Researcher: The target is a bacterial VOC domain-containing protein, possibly just one domain of it, and the binder is a 67-residue minibinder.

Target sequence: MNARIGHLTYNVRAANLPFYTNLLTFLELPTIYADDTMVGVAGKGGESLWFGTDGKDLANDYDGPGVNHLAFATETQGEVDLAVEYLKAQGIHGLFGTPCHRPDFPGEEGETYYQVMFESPDRILFEIVYTGPKS

Starting binder sequence: MSEEELKEAQRKLRQLKQIVITAVVELKRAVGERKKEEFEEQLKRVKETPNSEDLIELFQDFLESLQ

Backbone model:
């Protein structure tokens, strides 16, 4: 078996679609489809991520069954800092004490796990994370 | 059909359209630029389709046309 993650689709509120489009543009994920009801982007591994507005208008609870969060991995520690500034400009603050380093997560000297976690307007939990040499 | 039943049917149609649009885009990515215009036309037809039965038929016909 040689499966890979193909795509993930989120349901979001139509009024909030611009939040996701703007975030995905900031993250520099290439758009593969967009209209006024949905957006799709490509990841570097050929997977895709979609946000559509066709769901029921129900509250999200990421502590329940389903997706807890989605993480976007960065190539550098500084890109997480840029994400923190982007989120701050949107009035969005990190959750759970983030941004922070989790040096115990890698278990190797000189390595880090550097993250920021935040909610969308639909209470979808995201993470932007760098793993690698601490700079 | 009640107002609630009509709203639910329309929501399901929109959901099916988004599933089909995603599938069409993934197929376009898999075959590259070879049939770009055919994929673009298919996306337009999907968005304009008025009911689920016609949408399923449209997509099945499209898949057959790719063979």
């Amino acid at each position: 078996m040689n499966a890979r993650i193909g795509h993930l689709t989120y349901n979001v509120r139509a009024a909030n679609l611009p939040f996701y489009t703007n975030l995905l543009t900031f993250l520099e994920l290439p758009t593969i489809y967009a209209d006024d009801t949905m957006v799709g982007v490509a990841g570097k591994g050929g997977e895709s991520l979609w946000f559509g507005t066709d769901g029921k208008d129900l509250a999200n609870d990421y502590d329940g069954p389903g997706v807890n969060h989605l993480a976007f991995a960065t190539e550098t520690q500084g890109e997480v800092d840029l994400a923190v500034e982007y989120l701050k400009a949107q009035g969005i603050h990190g959750l759970f004490g983030t941004p922070c380093h989790r040096p115990d997560f890698p278990g190797e000297e000189g390595e880090t796990y550097y993250q920021v976690m935040f909610e969308s307007p639909d209470r979808i939990l995201f993470e932007i994370v760098y793993t690698g040499p601490k700079s | 059909m009640s107002e609630e039943e009509l709203k639910e049917a329309q929501r399901k149609l929109r959901q099916l359209k988004q599933i089909v649009i995603t599938a069409v885009v993934e197929l376009k990515r898999a075959v590259g630029e070879r049939k770009k215009e055919e994929f673009e036309e298919q996306l337009k037809r999907v968005k304009e389709t008025p009911n689920s039965e016609d949408l399923i038929e449209l997509f099945q016909d499209f898949l057959e046309s790719l063979q």

Where does the binder sit?

Modeller: On a set of strands bearing the target's H7, I32, Y33, M38 and W50, beside a loop carrying D54 and K56. The binder's first helix makes most of the contacts, and its second reaches the target's Y33 and D35. All the structures and binding effects we discuss are computed, and none is measured.

Researcher: In the first helix, Q18 hydrogen-bonds to the backbone of target T37 and rests against M38, G52 and D54. What happens to affinity with Q18K?

Modeller: Predicted affinity rises, and this variant becomes the working design. The lysine lies along target T37, M38, G52 and T53 and forms a salt bridge with D54, while binder R11 and R14 gain contacts with D54. A positive charge beside that aspartate probably explains the gain.

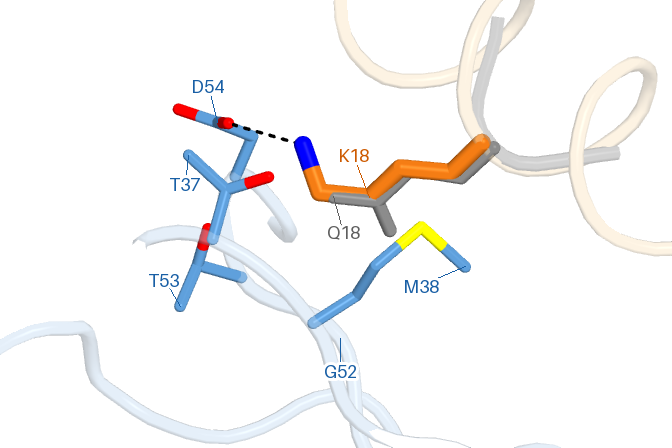
Binder mutation Q18K with target T37, M38, G52, T53 and D54, showing the old side chain in gray, the new one in orange and target residues in blue. The close-ups each come from a single predicted structure, whose polar contacts are dashed; a bond that most other predictions lack is treated as absent in the text.

Researcher: Binder I21 touches target Y33 and M38, and K47, in the second helix, contacts Y33 and pairs with D35. Is combining K18S, I21E and K47H neutral for binding?

Modeller: No, it's predicted to be very detrimental, and the binder has no reliable placement. Removing two salt bridges and putting a carboxylate against a hydrophobic patch could each hurt, but their effects can't be separated.

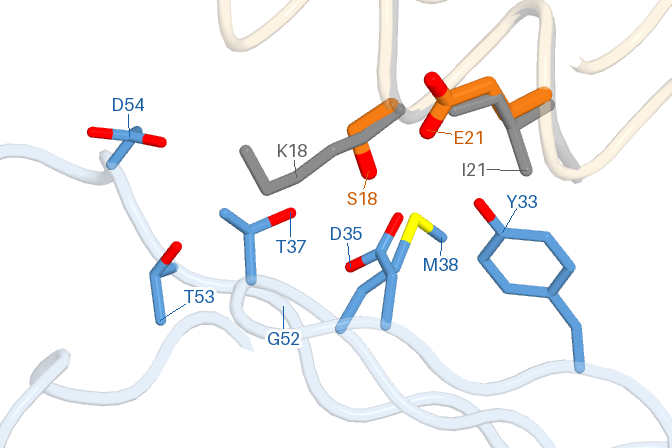
Binder K18S and I21E, overlaid on the earlier pose, near target Y33, D35, M38 and D54.

Researcher: Binder R14 forms a salt bridge with target D54. Is binding lost with R14H?

Modeller: Yes, predicted binding declines sharply, with no dependable pose. Histidine is shorter and mostly uncharged, and its ring may fit poorly here, though there are no contacts to confirm that.

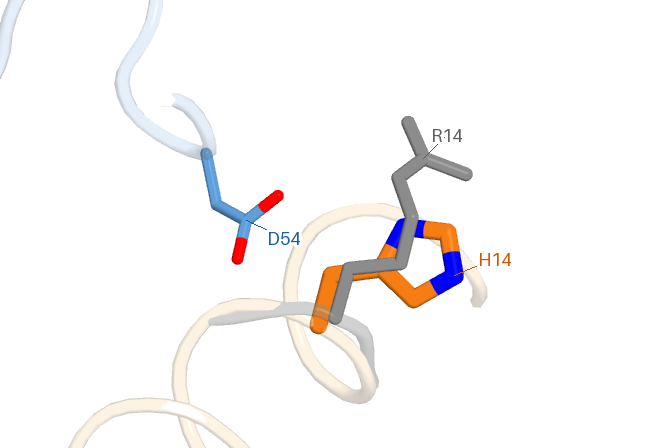
Binder R14H beside target D54.

Researcher: Binder T22 sits against target H7 and W50. How's binding affected by T22Y?

Modeller: Very negatively, in the prediction. No convincing complex emerges, probably because tyrosine is too bulky for a spot where the helix lies close to those rings.

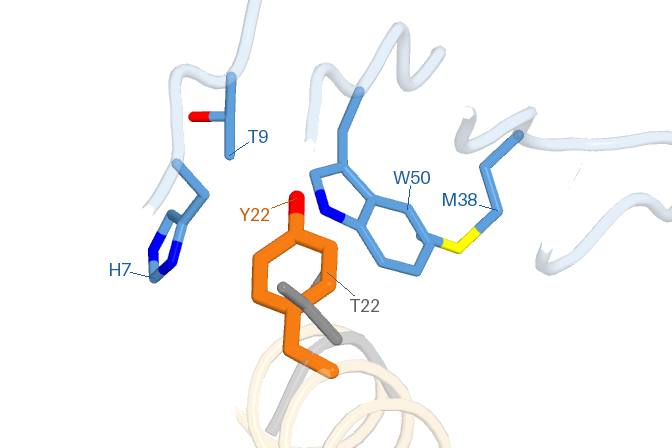
Binder T22Y with target H7, T9, M38 and W50.

Researcher: Back at the lysine that pairs with target D54, what does K18R do to affinity?

Modeller: Computed affinity falls. Arginine keeps the salt bridge and reaches target T9 and N11, but binder R14 loses D54, and binder Q15 loses a hydrogen bond to N11. The larger head group seems to displace its neighbours' interactions.

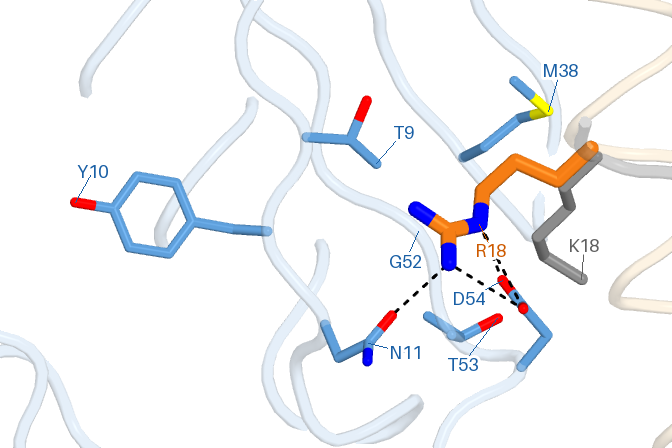
Binder K18R with target T9, N11, M38 and D54.

Researcher: Is K18P, at that same position, a neutral change?

Modeller: No, it's expected to be highly detrimental, and the binder's position becomes uncertain. Proline can't pair with target D54 and lacks the backbone NH a helix relies on, so it may also distort the first helix.

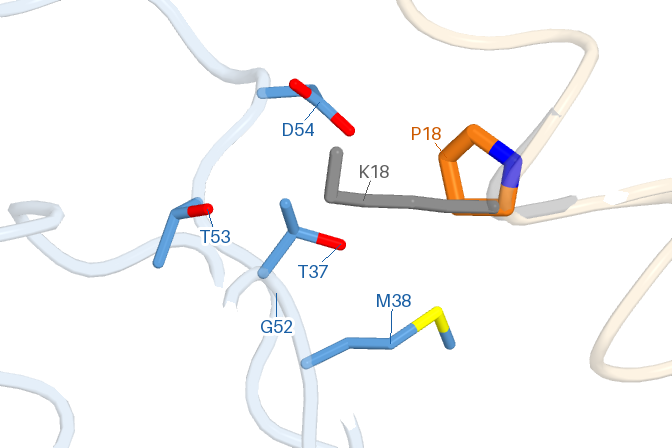
Binder K18P with target T37, M38, G52, T53 and D54.

Researcher: Binder E8 only grazes target K56. Does E8Q cost any binding?

Modeller: Yes, modelled binding declines. The glutamine makes no lasting contact, binder R11 loses its hold on target D54, and binder Q15 its bond to N11. Perhaps the glutamate helps offset the positive charges of binder R11 and target K56.

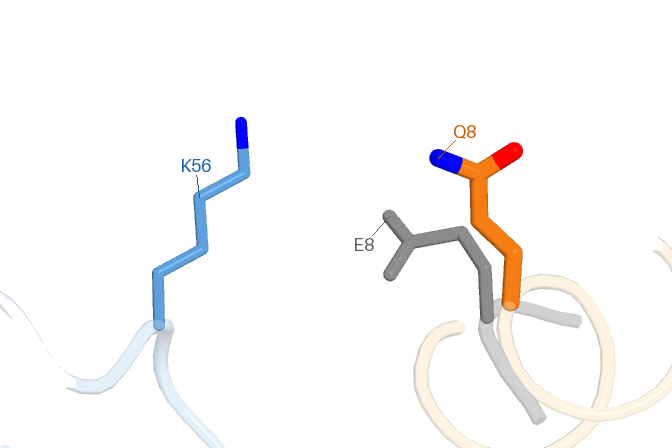
Binder E8Q near target K56.

Researcher: Binder E26 hydrogen-bonds to target S48. How does binding respond to E26K?

Modeller: The predicted effect is strongly negative, leaving no trustworthy pose. Lysine reverses the charge and can't accept a hydrogen bond from the serine, and either could be responsible.

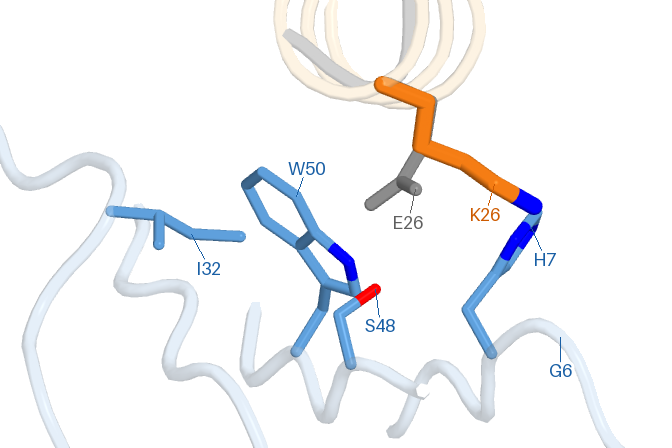
Binder E26K, overlaid on the earlier pose, near target H7, I32, S48 and W50.

Researcher: What happens to affinity when R14N, T22M and K47F come together? The old residues touch target D54, H7 and W50, and Y33 and D35, respectively.

Modeller: Predicted affinity falls steeply, and no clear binding mode remains. Methionine may crowd the target's rings, and phenylalanine can't pair with D35, but this variant can't pin the loss on one mutation.

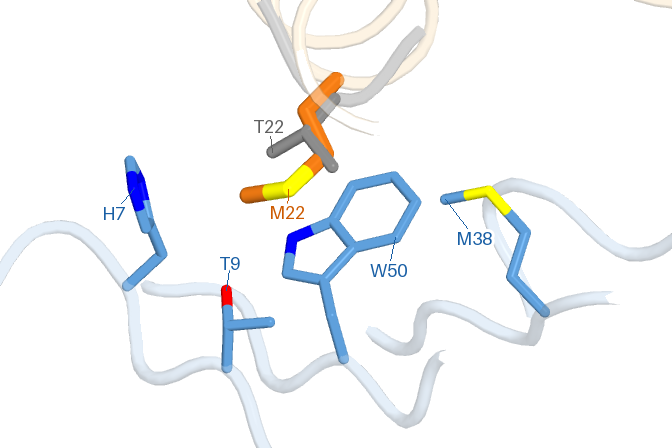
Binder T22M with target H7, T9, M38 and W50.

Researcher: Is R14N alone, replacing the arginine paired with target D54, neutral?

Modeller: Yes, about neutral for predicted binding, and the working design keeps R14. Asparagine still touches D54 without the salt bridge. So lost charge alone is unlikely to explain R14H, and the triple variant probably suffers from T22M, K47F or the combination.

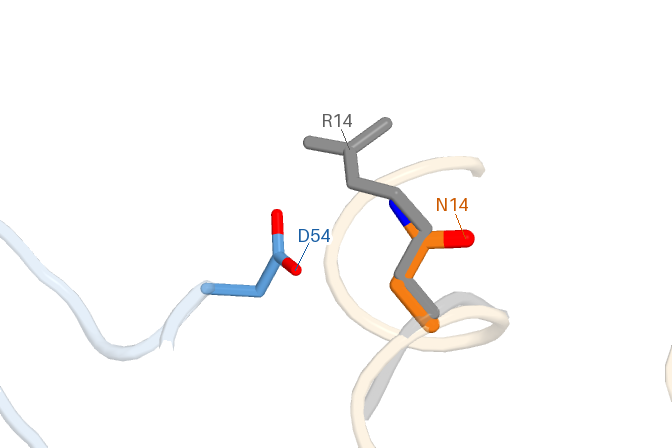
Binder R14N beside target D54.

Researcher: Binder R11 hydrogen-bonds to the backbone of target D54 and lies against K56. Is binding lost with R11E, K18Q and I21Y, which also change residues facing target M38 and Y33?

Modeller: Yes, computed binding declines greatly, without a settled pose. Plausibly the glutamate repels D54, the glutamine gives up a salt bridge and the tyrosine is too large, though their shares are unknown.

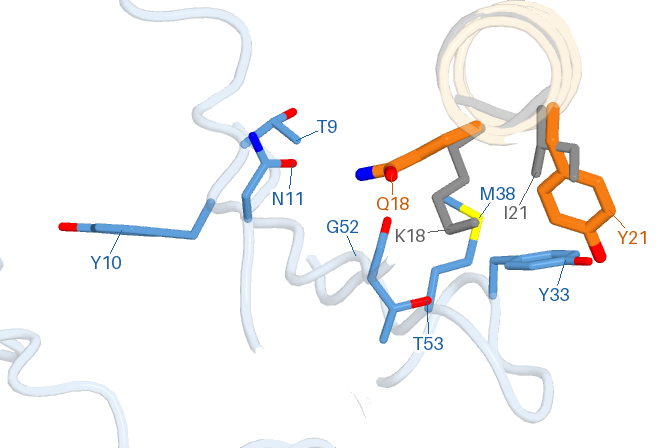
Binder K18Q and I21Y, overlaid on the earlier pose, near target N11, Y33, M38 and G52.

Researcher: Binder R29 leans on target I32 and hydrogen-bonds to the backbone of G46. How's binding affected by R29P?

Modeller: Very negatively, by prediction, and the binder can't be placed with confidence. Proline can't donate that hydrogen bond and probably disrupts this end of the first helix.

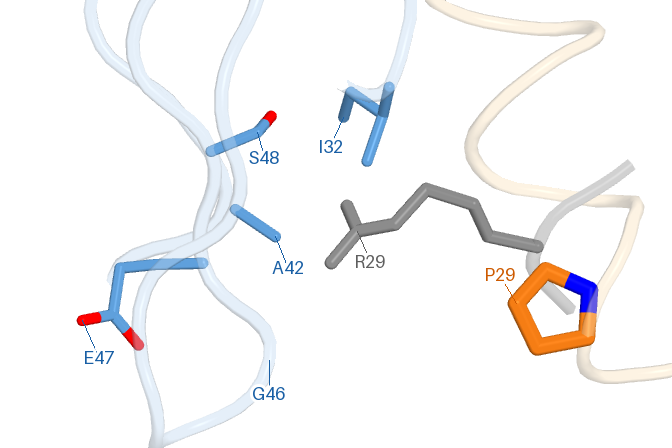
Binder R29P with target I32, A42, G46, E47 and S48.

Researcher: In the second helix, L43 rests on target Y33. Where does affinity go with L43K?

Modeller: Modelled affinity falls. Lysine still touches Y33, but binder T22 loses contact with target H7. A branched, nonpolar leucine probably suits the aromatic ring better and helps seat the binder.

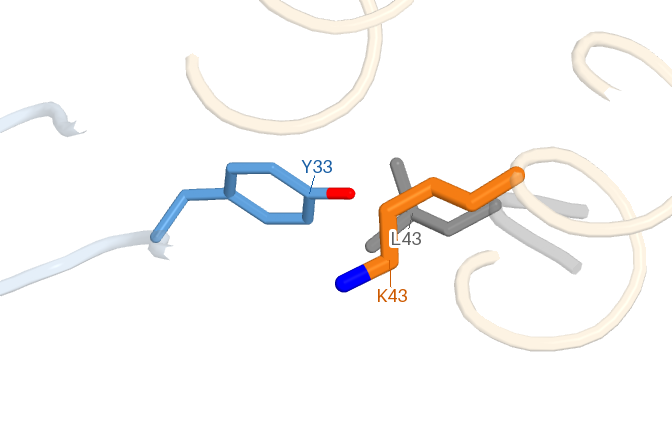
Binder L43K beside target Y33.

Researcher: Is R11K neutral, given that the arginine contacts target D54 and K56?

Modeller: No, it's predicted to be detrimental. Lysine only brushes that loop, and binder Q15, T22 and K47 lose interactions with target N11, H7 and D35, respectively. Arginine's reach and hydrogen bonding seem to matter beyond its charge.

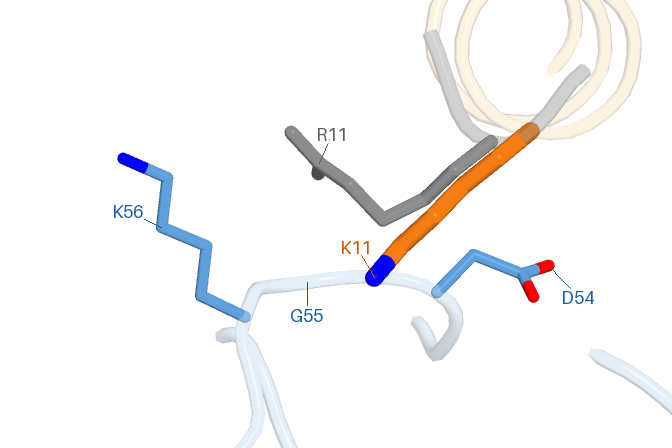
Binder R11K with target D54, G55 and K56.

Researcher: Is any binding lost with A9Q, T22V and V46I together? Of the old residues, only T22 steadily touches the target, at H7 and W50.

Modeller: No, the prediction is a gain, and all three join the working design. Valine keeps both contacts, while Q9 and I46 make no steady ones. Valine is about threonine's size with a methyl replacing the hydroxyl, which may suit the rings. The other two could help the binder's own fold, so none can take sole credit.

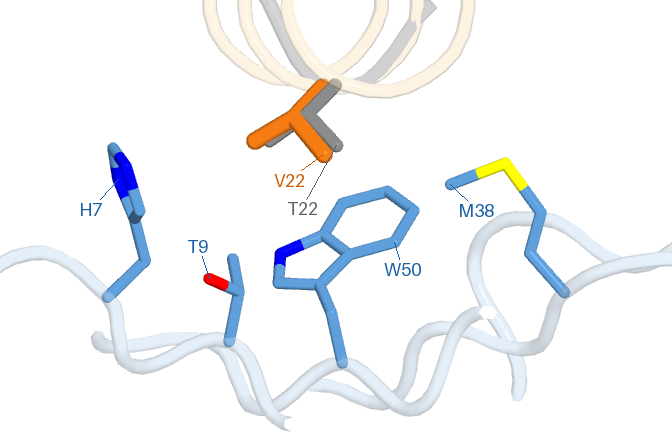
Binder T22V with target H7, T9, M38 and W50.

Researcher: Binder R11 still bonds to the backbone of target D54, close to the like-charged K56. How does R11M affect binding?

Modeller: Negatively, as modelled. Methionine touches only K56. Binder K18 gains a hydrogen bond to target T37, but binder Q15 loses its bond to N11 and its packing against D54. As with lysine, giving up arginine's backbone bond appears costly, even with the repulsion gone.

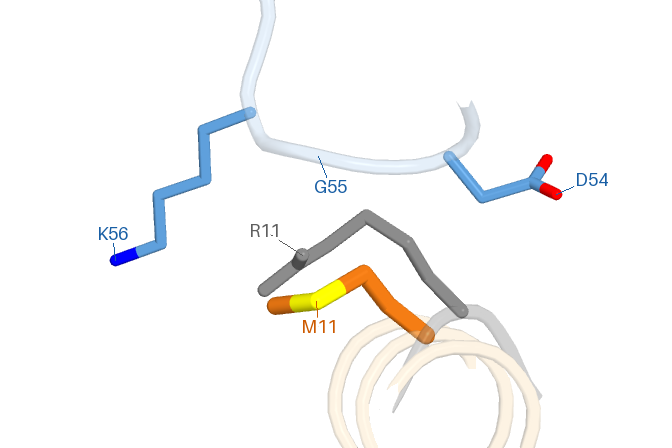
Binder R11M with target D54, G55 and K56.

Researcher: What happens to affinity with K18Q, returning the lysine paired with target D54 to the starting residue?

Modeller: Expected affinity falls. Glutamine touches only target M38, binder R11 packs less against D54, and binder Q15 loses hydrogen bonds to N11 and D54. That supports the idea that the lysine organizes this region.

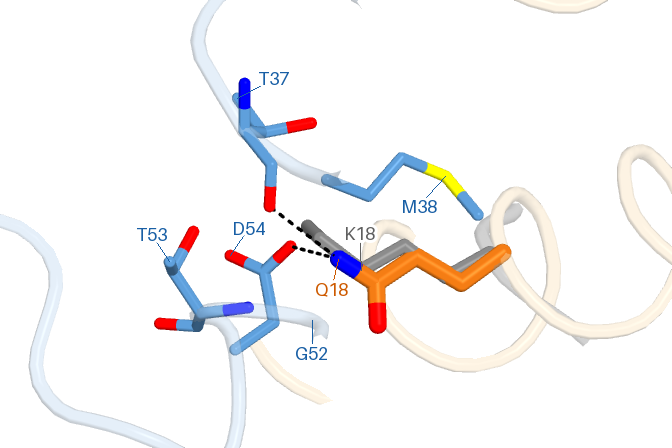
Binder K18Q with target T37, M38, G52, T53 and D54.

Researcher: Q42, in the binder's second helix, has no persistent contact with the target. Is Q42V neutral?

Modeller: No, it's predicted to be beneficial, and it enters the working design. Valine makes no steady contact either, so the interface doesn't explain the gain.

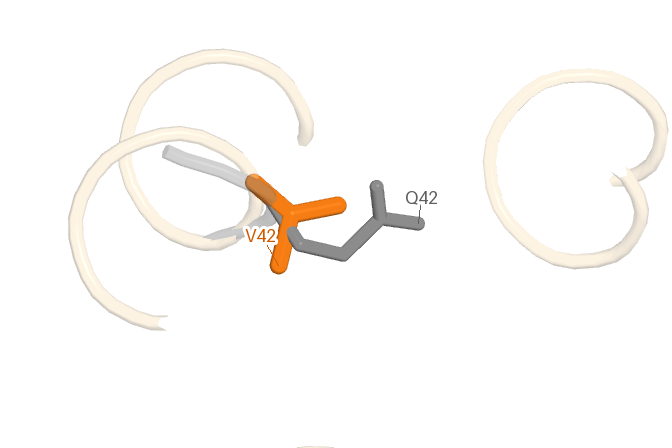
Binder Q42V, with no target residue close enough to draw.

Researcher: Binder E8, R11 and K18 all lie by the target loop carrying D54 and K56. Is binding lost with E8T, R11N and K18R?

Modeller: Yes, predicted binding declines heavily. Neither T8 nor the binder's new N11 holds onto the target. R18 pairs with target D54 and bonds to target N11 and the Y10 backbone, while binder R14 and Q15 lose the same interactions as with K18R alone. Losing the arginine at position 11 may compound that disturbance.

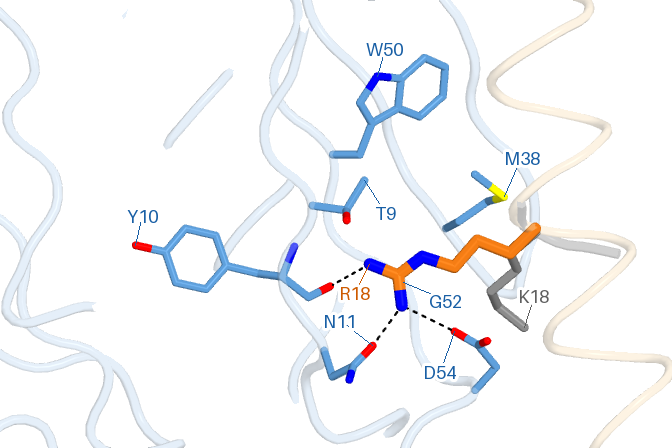
Binder K18R with target Y10, N11, M38, G52 and D54.

Researcher: Which design comes out best overall?

Modeller: The one carrying A9Q, Q18K, T22V, Q42V and V46I. It's predicted to bind far better than the start, with a confidently modelled interface.

Final binder sequence: MSEEELKEQQRKLRQLKKIVIVAVVELKRAVGERKKEEFEEVLKRIKETPNSEDLIELFQDFLESLQ

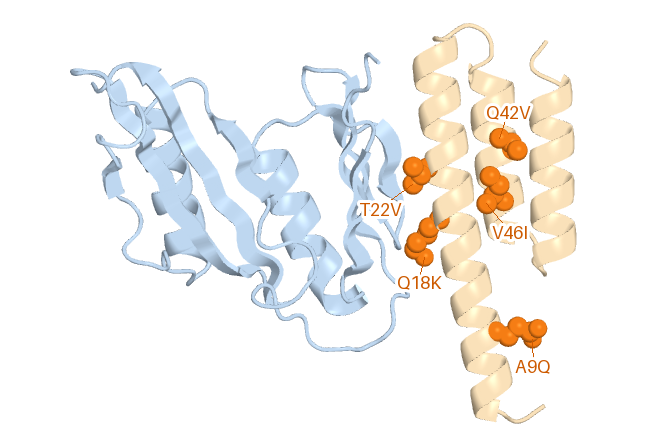
The whole final complex, with the target in pale blue, the binder in pale orange and side chains that differ from the start as orange spheres.

Researcher: What does this target want from a binder?

Modeller: The predictions favor a polar network around target D54: lysine at binder position 18 for the salt bridge, arginine at 11 for the backbone hydrogen bond, and Q15 linking that loop to target N11. Position 14 accepts arginine or asparagine.

Across the strands, they favor nonpolar side chains. Binder I21, V22, V25 and L43 cover target H7, I32, Y33, M38 and W50, with position 22 best kept small. Binder E26, R29 and K47 add polar links to target S48, G46 and D35. Support for Q15 and V25 comes from contacts alone, and I21 and K47 change only alongside other mutations.

They disfavor proline in the first helix, histidine at 14, tyrosine at 22, lysine at 26 or 43, and glutamine at 8. They also argue against treating lysine and arginine as interchangeable, since position 11 prefers arginine and position 18 prefers lysine.